Researcher: The target is a bacterial winged helix-turn-helix transcriptional regulator: MTTKATHSNLDHTLMALADPTRRAILQRLFHGEARVTELAQPFDMSLNAVSKHIRMLERAHLVRRRRSGREHFLSFNPRPFDEAASWLETQRAFWASRLDDLDALLRAEDGAAPKPPVGKRKGRARASR

The starting binder is a nanobody: QVQLVESGGGLVQAGGSLRLSCAASGYTSSILTEGWYRQAPGKERELVAGIEVEGGITYYADSVKGRFTISRDNAKNTVYLQMNSLKPEDTAVYYCAAIVLSGSLRKYWGQGTQVTVSS

Computed backbone of the complex, before any changes:
Amino acid sequence: MTTKATHSNLDHTLMALADPTRRAILQRLFHGEARVTELAQPFDMSLNAVSKHIRMLERAHLVRRRRSGREHFLSFNPRPFDEAASWLETQRAFWASRLDDLDALLRAEDGAAPKPPVGKRKGRARASR
Amino acid sequence: QVQLVESGGGLVQAGGSLRLSCAASGYTSSILTEGWYRQAPGKERELVAGIEVEGGITYYADSVKGRFTISRDNAKNTVYLQMNSLKPEDTAVYYCAAIVLSGSLRKYWGQGTQVTVSS
């Protein structure tokens, strides 16, 4: 089982995605590969600053680099992104199921037997139920 | 399941303008980014402009910067391409695309709309 490598990569992926510039770079790359200069164009920052963001994406394995002659092309690697998305969906589905269970419980209590008499309930053990 | 329908193409003289629209329907809440692509005869399809749904950041091919503007009306789930100062080289079929996250990333395409720029 490669659980340790998966956990480390998930942490890098989530950290890489926690920045709006890096998310915008990825979304451009969802449309196809691009040179660094193309990725930098929508941002009011230096090429060096954009390159730092790209290196963070490369460390998370979200971006791959391909050299063609003198040019470096960056492309999106969907695997760590899909793994993070799957993890988040699993957490969402778990909590949705817990809320459904709670809602069913509350509706069953609304339709339950008459309320106990006002003013008198001993602790758990004496009130045979 | 996202459906994309383009409109607004046609014939226009050089120097003129057109506005393309792409209406998205179906499971639109998971669209991350949309773009306009074009394909001229004998050429590969190329990204012309794209827009990030969350932050509104836009990106353009060098050949169209300053002439084309992409925008999105989030309430209508519609993306637009305003094309000004059109040139014969802009003649192509224009396609809308949406990148959707639904379990995995998927790309959906519209049917395309023809833009013809006459000299």
């Amino acid at each position: 089982m490669t659980t340790k490598a998966t956990h480390s990569n998930l942490d890098h992926t989530l950290m890489a995605l926690a920045d709006p510039t890096r998310r915008a770079i990825l979304q451009r790359l969802f449309h196809g590969e691009a040179r660094v200069t193309e990725l930098a164009q929508p941002f009011d920052m230096s090429l060096n600053a954009v390159s730092k963001h790209i290196r963070m994406l490369e460390r998370a394995h979200l971006v791959r680099r391909r050299r063609s002659g003198r040019e470096h092309f960056l492309s999106f690697n969907p695997r760590p992104f899909d793994e993070a998305a799957s993890w988040l969906e699993t957490q969402r589905a778990f909590w949705a199921s817990r809320l459904d269970d709670l809602d069913a419980l509350l509706r069953a209590e609304d339709g339950a037997a008459p309320k106990p008499p006002v003013g008198k309930r001993k602790g758990r053990a004496r009130a045979s139920r | 399941q996202v459906q994309l329908v383009e409109s607004g193409g046609g014939l226009v003289q050089a120097g003129g303008s057109l506005r393309l629209s792409c209406a998205a329907s179906g499971y639109t809440s998971s669209i991350l980014t949309e773009g306009w692509y074009r394909q001229a005869p004998g050429k590969e399809r190329e990204l012309v402009a794209g827009i990030e749904v969350e932050g509104g950041i836009t990106y353009y091919a060098d050949s169209v910067k300053g002439r084309f503007t992409i925008s999105r009306d989030n309430a209508k789930n519609t993306v637009y391409l305003q094309m000004n100062s059109l040139k014969p080289e802009d003649t192509a079929v224009y396609y809308c695309a949406a990148i959707v996250l639904s379990g995995s990333l998927r790309k959906y395409w519209g049917q395309g709309t023809q833009v013809t720029v006459s000299s």

How does it sit?

Modeller: The structures and binding effects here are plausible, but all are computed rather than measured. Numbering runs sequentially along each chain, not by an antibody scheme.

The binder's CDR1 and CDR3 loops gather around target Phe30 and His31, with binder Thr33 and framework Tyr37 hydrogen-bonding to the histidine. CDR2 covers target Ala24, Gln27, Arg28 and Pro42, while CDR3 also reaches target Phe76, Phe81 and Ala85. This design is the template until a candidate betters it.

Researcher: In CDR2, Glu52 lies against target Ala24 and Gln27, and Glu54 grazes target Arg23. Is Glu52 to Leu with Glu54 to Gly favourable or unfavourable?

Modeller: Strongly unfavourable, by prediction. No reliable pose emerges, so contacts cannot explain the loss.

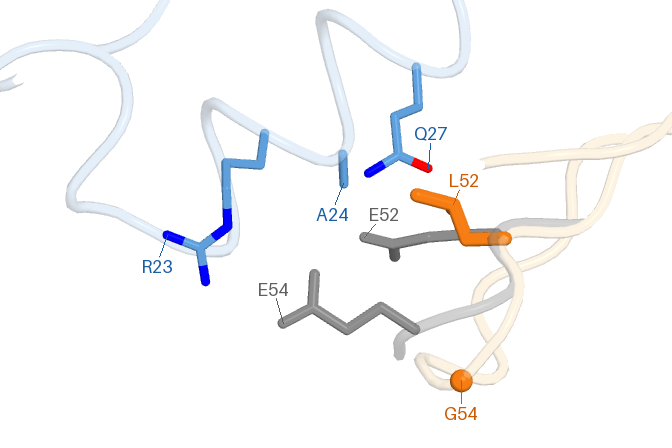
Glu52 to Leu and Glu54 to Gly, with old side chains gray, new ones orange, and target Arg23, Ala24 and Gln27 blue. Throughout, dashed lines are the polar contacts of just the one model drawn; the text goes by what most predictions agree on, which may be fewer bonds.

Researcher: CDR1's Gly35 brushes target His31, and CDR2's Tyr59 rests on target Arg28 and His31. Characterise Gly35 to Thr with Tyr59 to Leu.

Modeller: Unfavourable: predicted binding suffers greatly, and the placement is uncertain. Added bulk at 35 or the lost ring at 59 could be responsible.

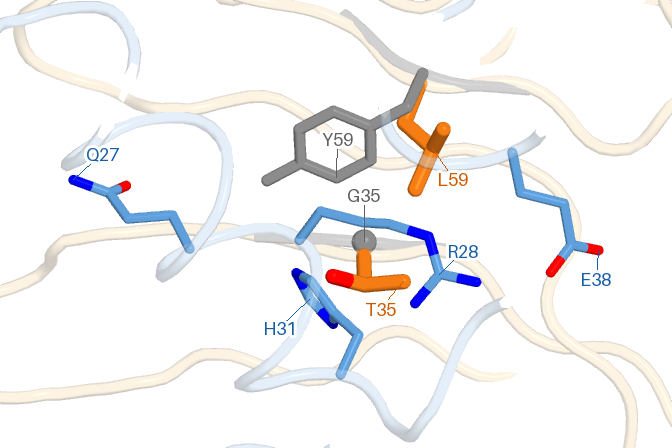
Gly35 to Thr and Tyr59 to Leu, overlaid on the template's pose near target Arg28 and His31.

Researcher: I only have budget for improvements. Does Leu32 to Trp with Tyr59 to Thr qualify? CDR1's Leu32 touches target Phe30.

Modeller: It doesn't; modelled binding drops sharply, without a dependable pose. Tryptophan may be too large, or threonine too short to cover target Arg28 and His31.

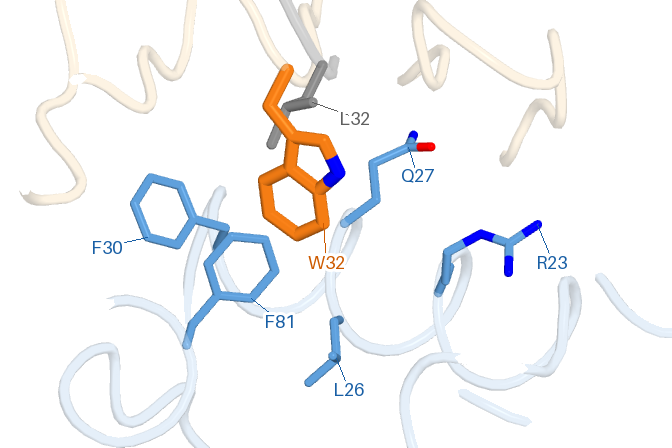
Leu32 to Trp beside target Gln27, Phe30 and Phe81.

Researcher: Briefly, how does Leu32 to Pro with Leu101 to Ile change binding? CDR3's Leu101 meets target Phe81 and Ala85.

Modeller: It erodes predicted binding. Pro32 touches target Gln27 and Phe30, Ile101 trades target Ala85 for Phe30, and binder Leu105 loses target Phe81. Thinner coverage of that hydrophobic patch may be the cost.

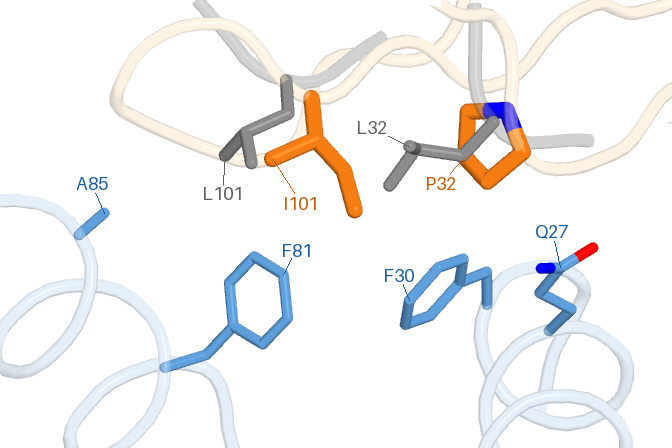
Leu32 to Pro and Leu101 to Ile with target Gln27, Phe30, Phe81 and Ala85.

Researcher: CDR3's Ser104 just reaches target Asp82. Does Ser104 to Tyr with Leu32 to Gln make a weaker binder?

Modeller: Yes, far weaker in the prediction, with no settled pose. A polar amide may suit target Phe30 less than leucine does, though the bulky tyrosine could also matter.

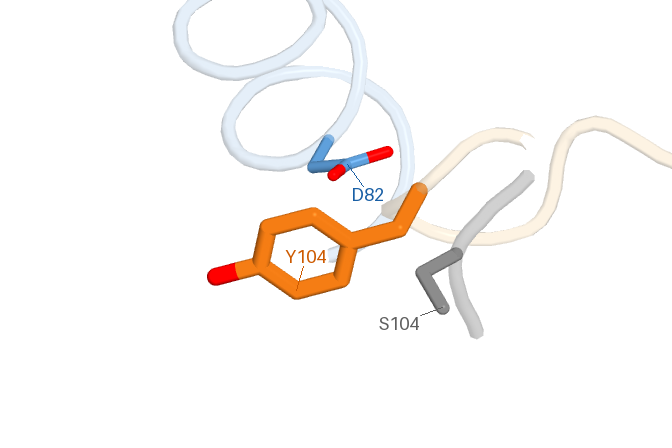
Ser104 to Tyr, overlaid on the template's pose near target Asp82.

Researcher: CDR2's Ile57 sits on target Pro42, and CDR3's Leu105 on target Phe30, Phe76 and Phe81. Up, down or flat for Ile57 to Met with Leu105 to Tyr?

Modeller: Down, as computed. Met57 adds target Phe43. Tyr105 gains target Pro78 and hydrogen-bonds to the Phe30 backbone and, through its own backbone, to target Asp82. It leaves target Phe81, however, and the polar bonds may not repay that loss.

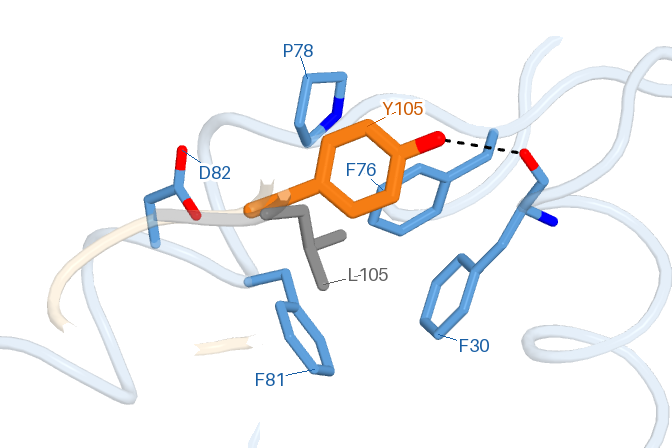
Leu105 to Tyr among target Phe30, Phe76, Pro78, Phe81 and Asp82.

Researcher: Is Glu52 to Leu with Tyr59 to Gly favourable or unfavourable? Both residues lie along the target helix carrying Ala24 and Arg28.

Modeller: Predicted to be very unfavourable. No trustworthy pose shows why, but glycine removes the whole side chain covering target Arg28, and Leu52 may contribute.

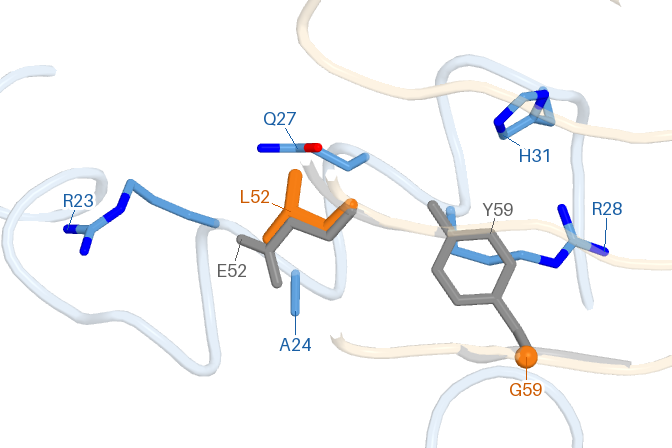
Glu52 to Leu and Tyr59 to Gly, overlaid on the template's pose near target Ala24, Gln27, Arg28 and His31.

Researcher: Characterise Tyr59 to Asp with Lys107 to Ser. CDR3's Lys107 skims target Phe30 and His31.

Modeller: Unfavourable: expected binding suffers badly, and the pose is unresolved. Aspartate could in principle pair with target Arg28, but in this combination charge seems no substitute for a ring.

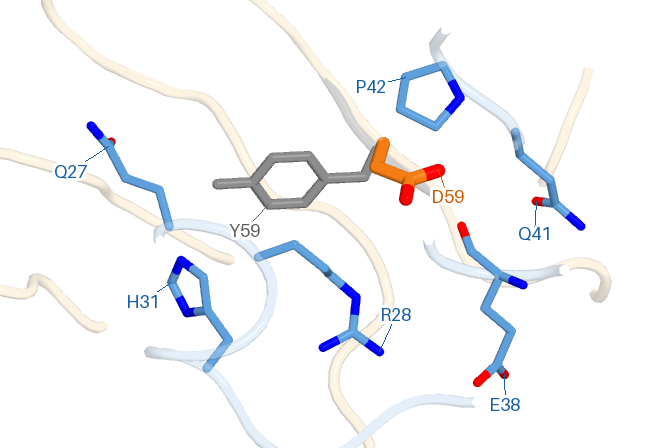
Tyr59 to Asp, overlaid on the template's pose near target Arg28 and His31.

Researcher: Besides bonding to target His31, Thr33 contacts target Gln27 and Phe30. CDR2's Thr58 grazes target Pro42. Does Thr33 to Gln with Thr58 to Ile merit my budget?

Modeller: It doesn't; predicted binding falls steeply, with no clear placement. The longer glutamine perhaps cannot fit threonine's niche.

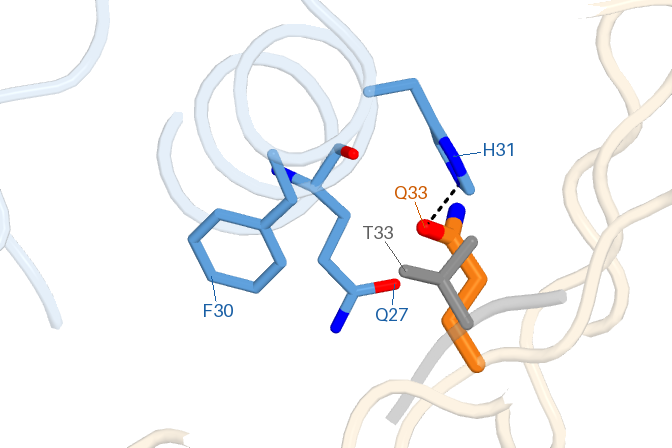
Thr33 to Gln beside target Gln27, Phe30 and His31.

Researcher: What does Glu52 to Gln with Leu105 to Ile do? The first faces target Ala24 and Gln27, the second the target's phenylalanine cluster.

Modeller: It boosts predicted binding, and both mutations enter the template. Gln52 keeps its contacts and hydrogen-bonds to the backbone of target Ala24, plausibly because an amide can donate where a carboxylate cannot. Ile105 retains target Phe30, Phe76 and Phe81. Either mutation could supply the gain.

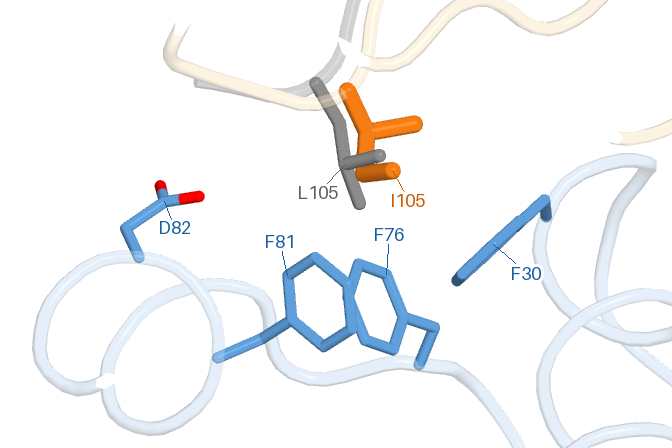
Leu105 to Ile among target Phe30, Phe76 and Phe81.

Researcher: In CDR3, Ala97 has no steady contact, and Leu101 now rests only on target Phe81. Does Ala97 to Asp with Leu101 to Phe weaken binding?

Modeller: No, it is modelled as stronger, and both carry forward. Asp97 hydrogen-bonds to target His31, and Phe101 spans target Phe81 and Ala85. Binder Lys107 gains a bond to the His31 backbone, while binder Tyr37 loses its bond to that side chain and framework Leu47 its contact. The new polar partner, the broader ring or both may help.

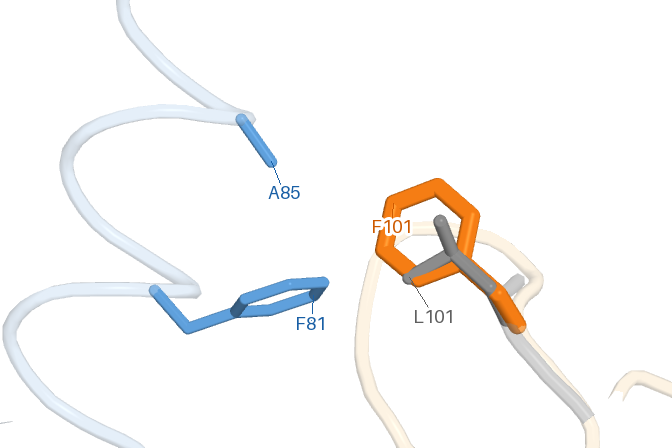
Leu101 to Phe beside target Phe81 and Ala85.

Researcher: Up, down or flat for Thr33 to Gly with Ile105 to Phe? Thr33 holds target Gln27 and His31, and Ile105 the phenylalanine cluster.

Modeller: Far down, by prediction. Phe105 keeps the same partners, but Gly33 loses target His31 and scarcely reaches Gln27. Binder Tyr37 and Leu47 recover their histidine contacts. Losing threonine's bond is the likelier cause, though it isn't isolated.

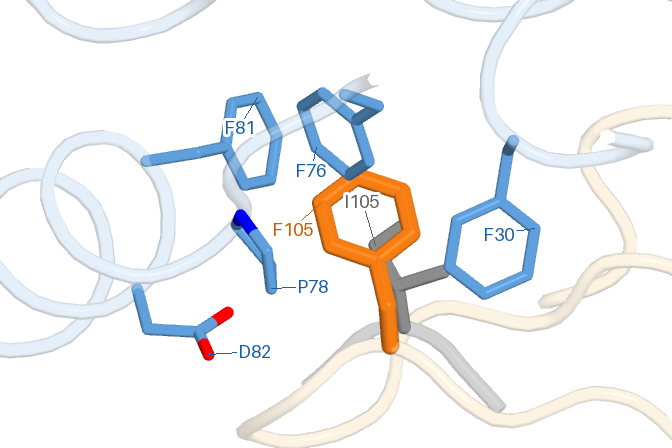
Ile105 to Phe among target Phe30, Phe76 and Phe81.

Researcher: CDR3's Ile99 lies on target Phe30 and His31. Is Ile99 to Tyr with Leu32 to Ser favourable or unfavourable?

Modeller: Highly unfavourable, as modelled. Tyr99 adds a hydrogen bond to the backbone of target Phe30, but Ser32 hardly touches that residue, and binder Thr33 loses its bond to target His31 and its contact with Gln27. Shrinking one side chain while enlarging another may unsettle CDR1.

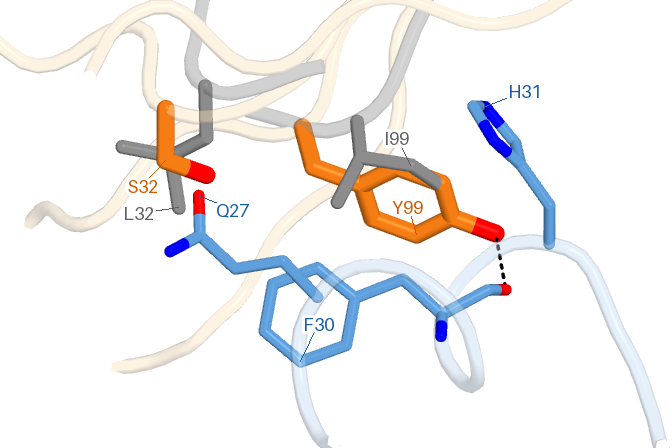
Leu32 to Ser and Ile99 to Tyr around target Gln27, Phe30 and His31.

Researcher: Tyr59 now bonds to the backbone of target Ala24 and touches target Arg28 and Pro42. Characterise Tyr59 to Phe with Gly35 to Leu, beside target His31.

Modeller: Unfavourable: computed binding suffers severely, with no credible pose. Threonine at 35 also accompanies a large loss, suggesting little room there, though the missing hydroxyl is a confounder.

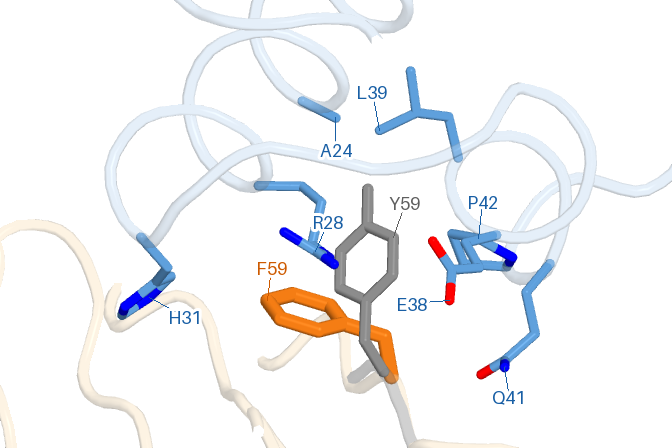
Tyr59 to Phe, overlaid on the template's pose near target Ala24, Arg28 and Pro42.

Researcher: Does Asp97 to Gln with Phe101 to Leu qualify for my budget? These residues meet target His31 and the Phe81 patch, respectively.

Modeller: It doesn't; predicted binding is about flat, so the template stays. Gln97 still bonds to target His31, while Leu101 loses target Ala85. Binder Tyr37 and Leu47 regain their histidine contacts, perhaps compensating, and binder Lys107 switches its bond to the backbone of target Phe30.

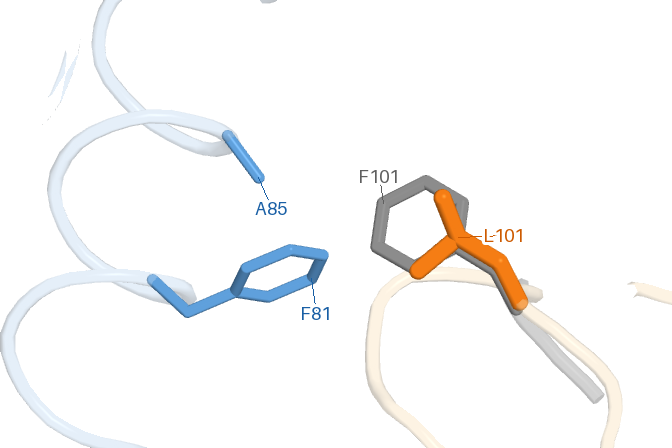
Phe101 to Leu beside target Phe81 and Ala85.

Researcher: Ile99 and Ile105 share target Phe30. How does Ile99 to Phe with Ile105 to Leu change binding?

Modeller: It erodes expected binding. Phe99 keeps its partners, but Leu105 misses target Phe81, and binder Lys107 loses its bond to target His31. Leucine reaches Phe81 in the starting design, so the bulkier Phe99 may be shifting the loop.

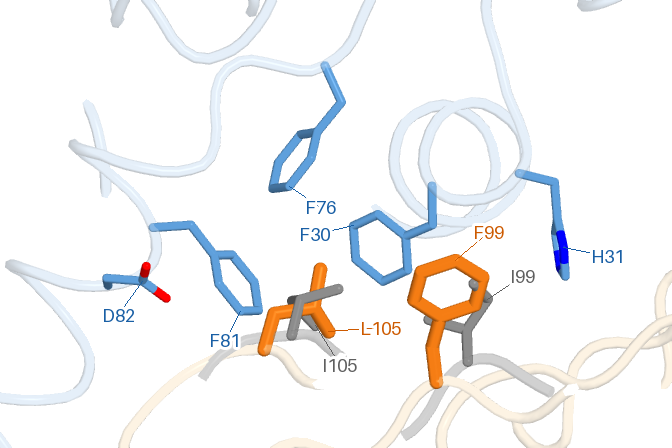
Ile99 to Phe and Ile105 to Leu with target Phe30, His31, Phe76 and Phe81.

Researcher: CDR1's Glu34 only brushes target His31, and Tyr59 still bonds to target Ala24. Does Glu34 to Ile with Tyr59 to Phe make a weaker binder?

Modeller: No, a stronger one is predicted, and both are kept. Phe59 gives up target Ala24 and Pro42 and lies on Arg28 and His31. Ile34 remains marginal, so contacts don't readily explain the gain. This does suggest that Leu35 causes the earlier loss with Phe59.

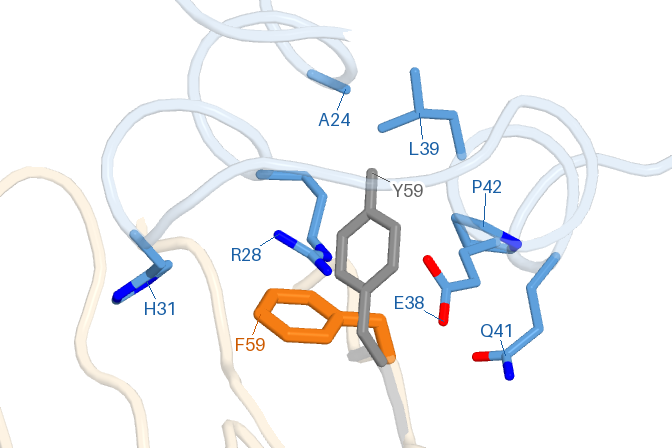
Tyr59 to Phe near target Ala24, Arg28, His31 and Pro42.

Researcher: Which design is best overall?

Modeller: That candidate, predicted to bind far better than the start. It carries Glu34 to Ile, Glu52 to Gln, Tyr59 to Phe, Ala97 to Asp, Leu101 to Phe and Leu105 to Ile: QVQLVESGGGLVQAGGSLRLSCAASGYTSSILTIGWYRQAPGKERELVAGIQVEGGITFYADSVKGRFTISRDNAKNTVYLQMNSLKPEDTAVYYCDAIVFSGSIRKYWGQGTQVTVSS

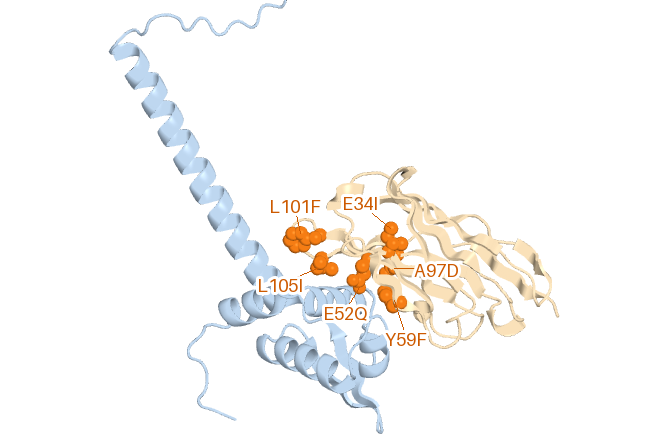
The final complex, target pale blue and binder pale orange, with side chains that differ from the start as orange spheres.

Researcher: What does this target want from a binder?

Modeller: The predictions favour hydrogen bonds around target His31, supplied by binder Thr33, Tyr37, Lys107 and Asp97, where glutamine also appears workable. Target Phe30, Phe76 and Phe81 suit hydrophobic cover from binder Leu32, Ile99, Phe101 and Ile105. In CDR2, the preference is for an amide at 52 by target Ala24 and an aromatic ring at 59 against target Arg28.

Because the mutations come in pairs, single-position lessons are inferences. Still, the predictions favour keeping binder Gly35, Leu32 and Thr33, and avoiding leucine at 52, non-aromatic residues at 59 and aromatic bulk at 99 or 105.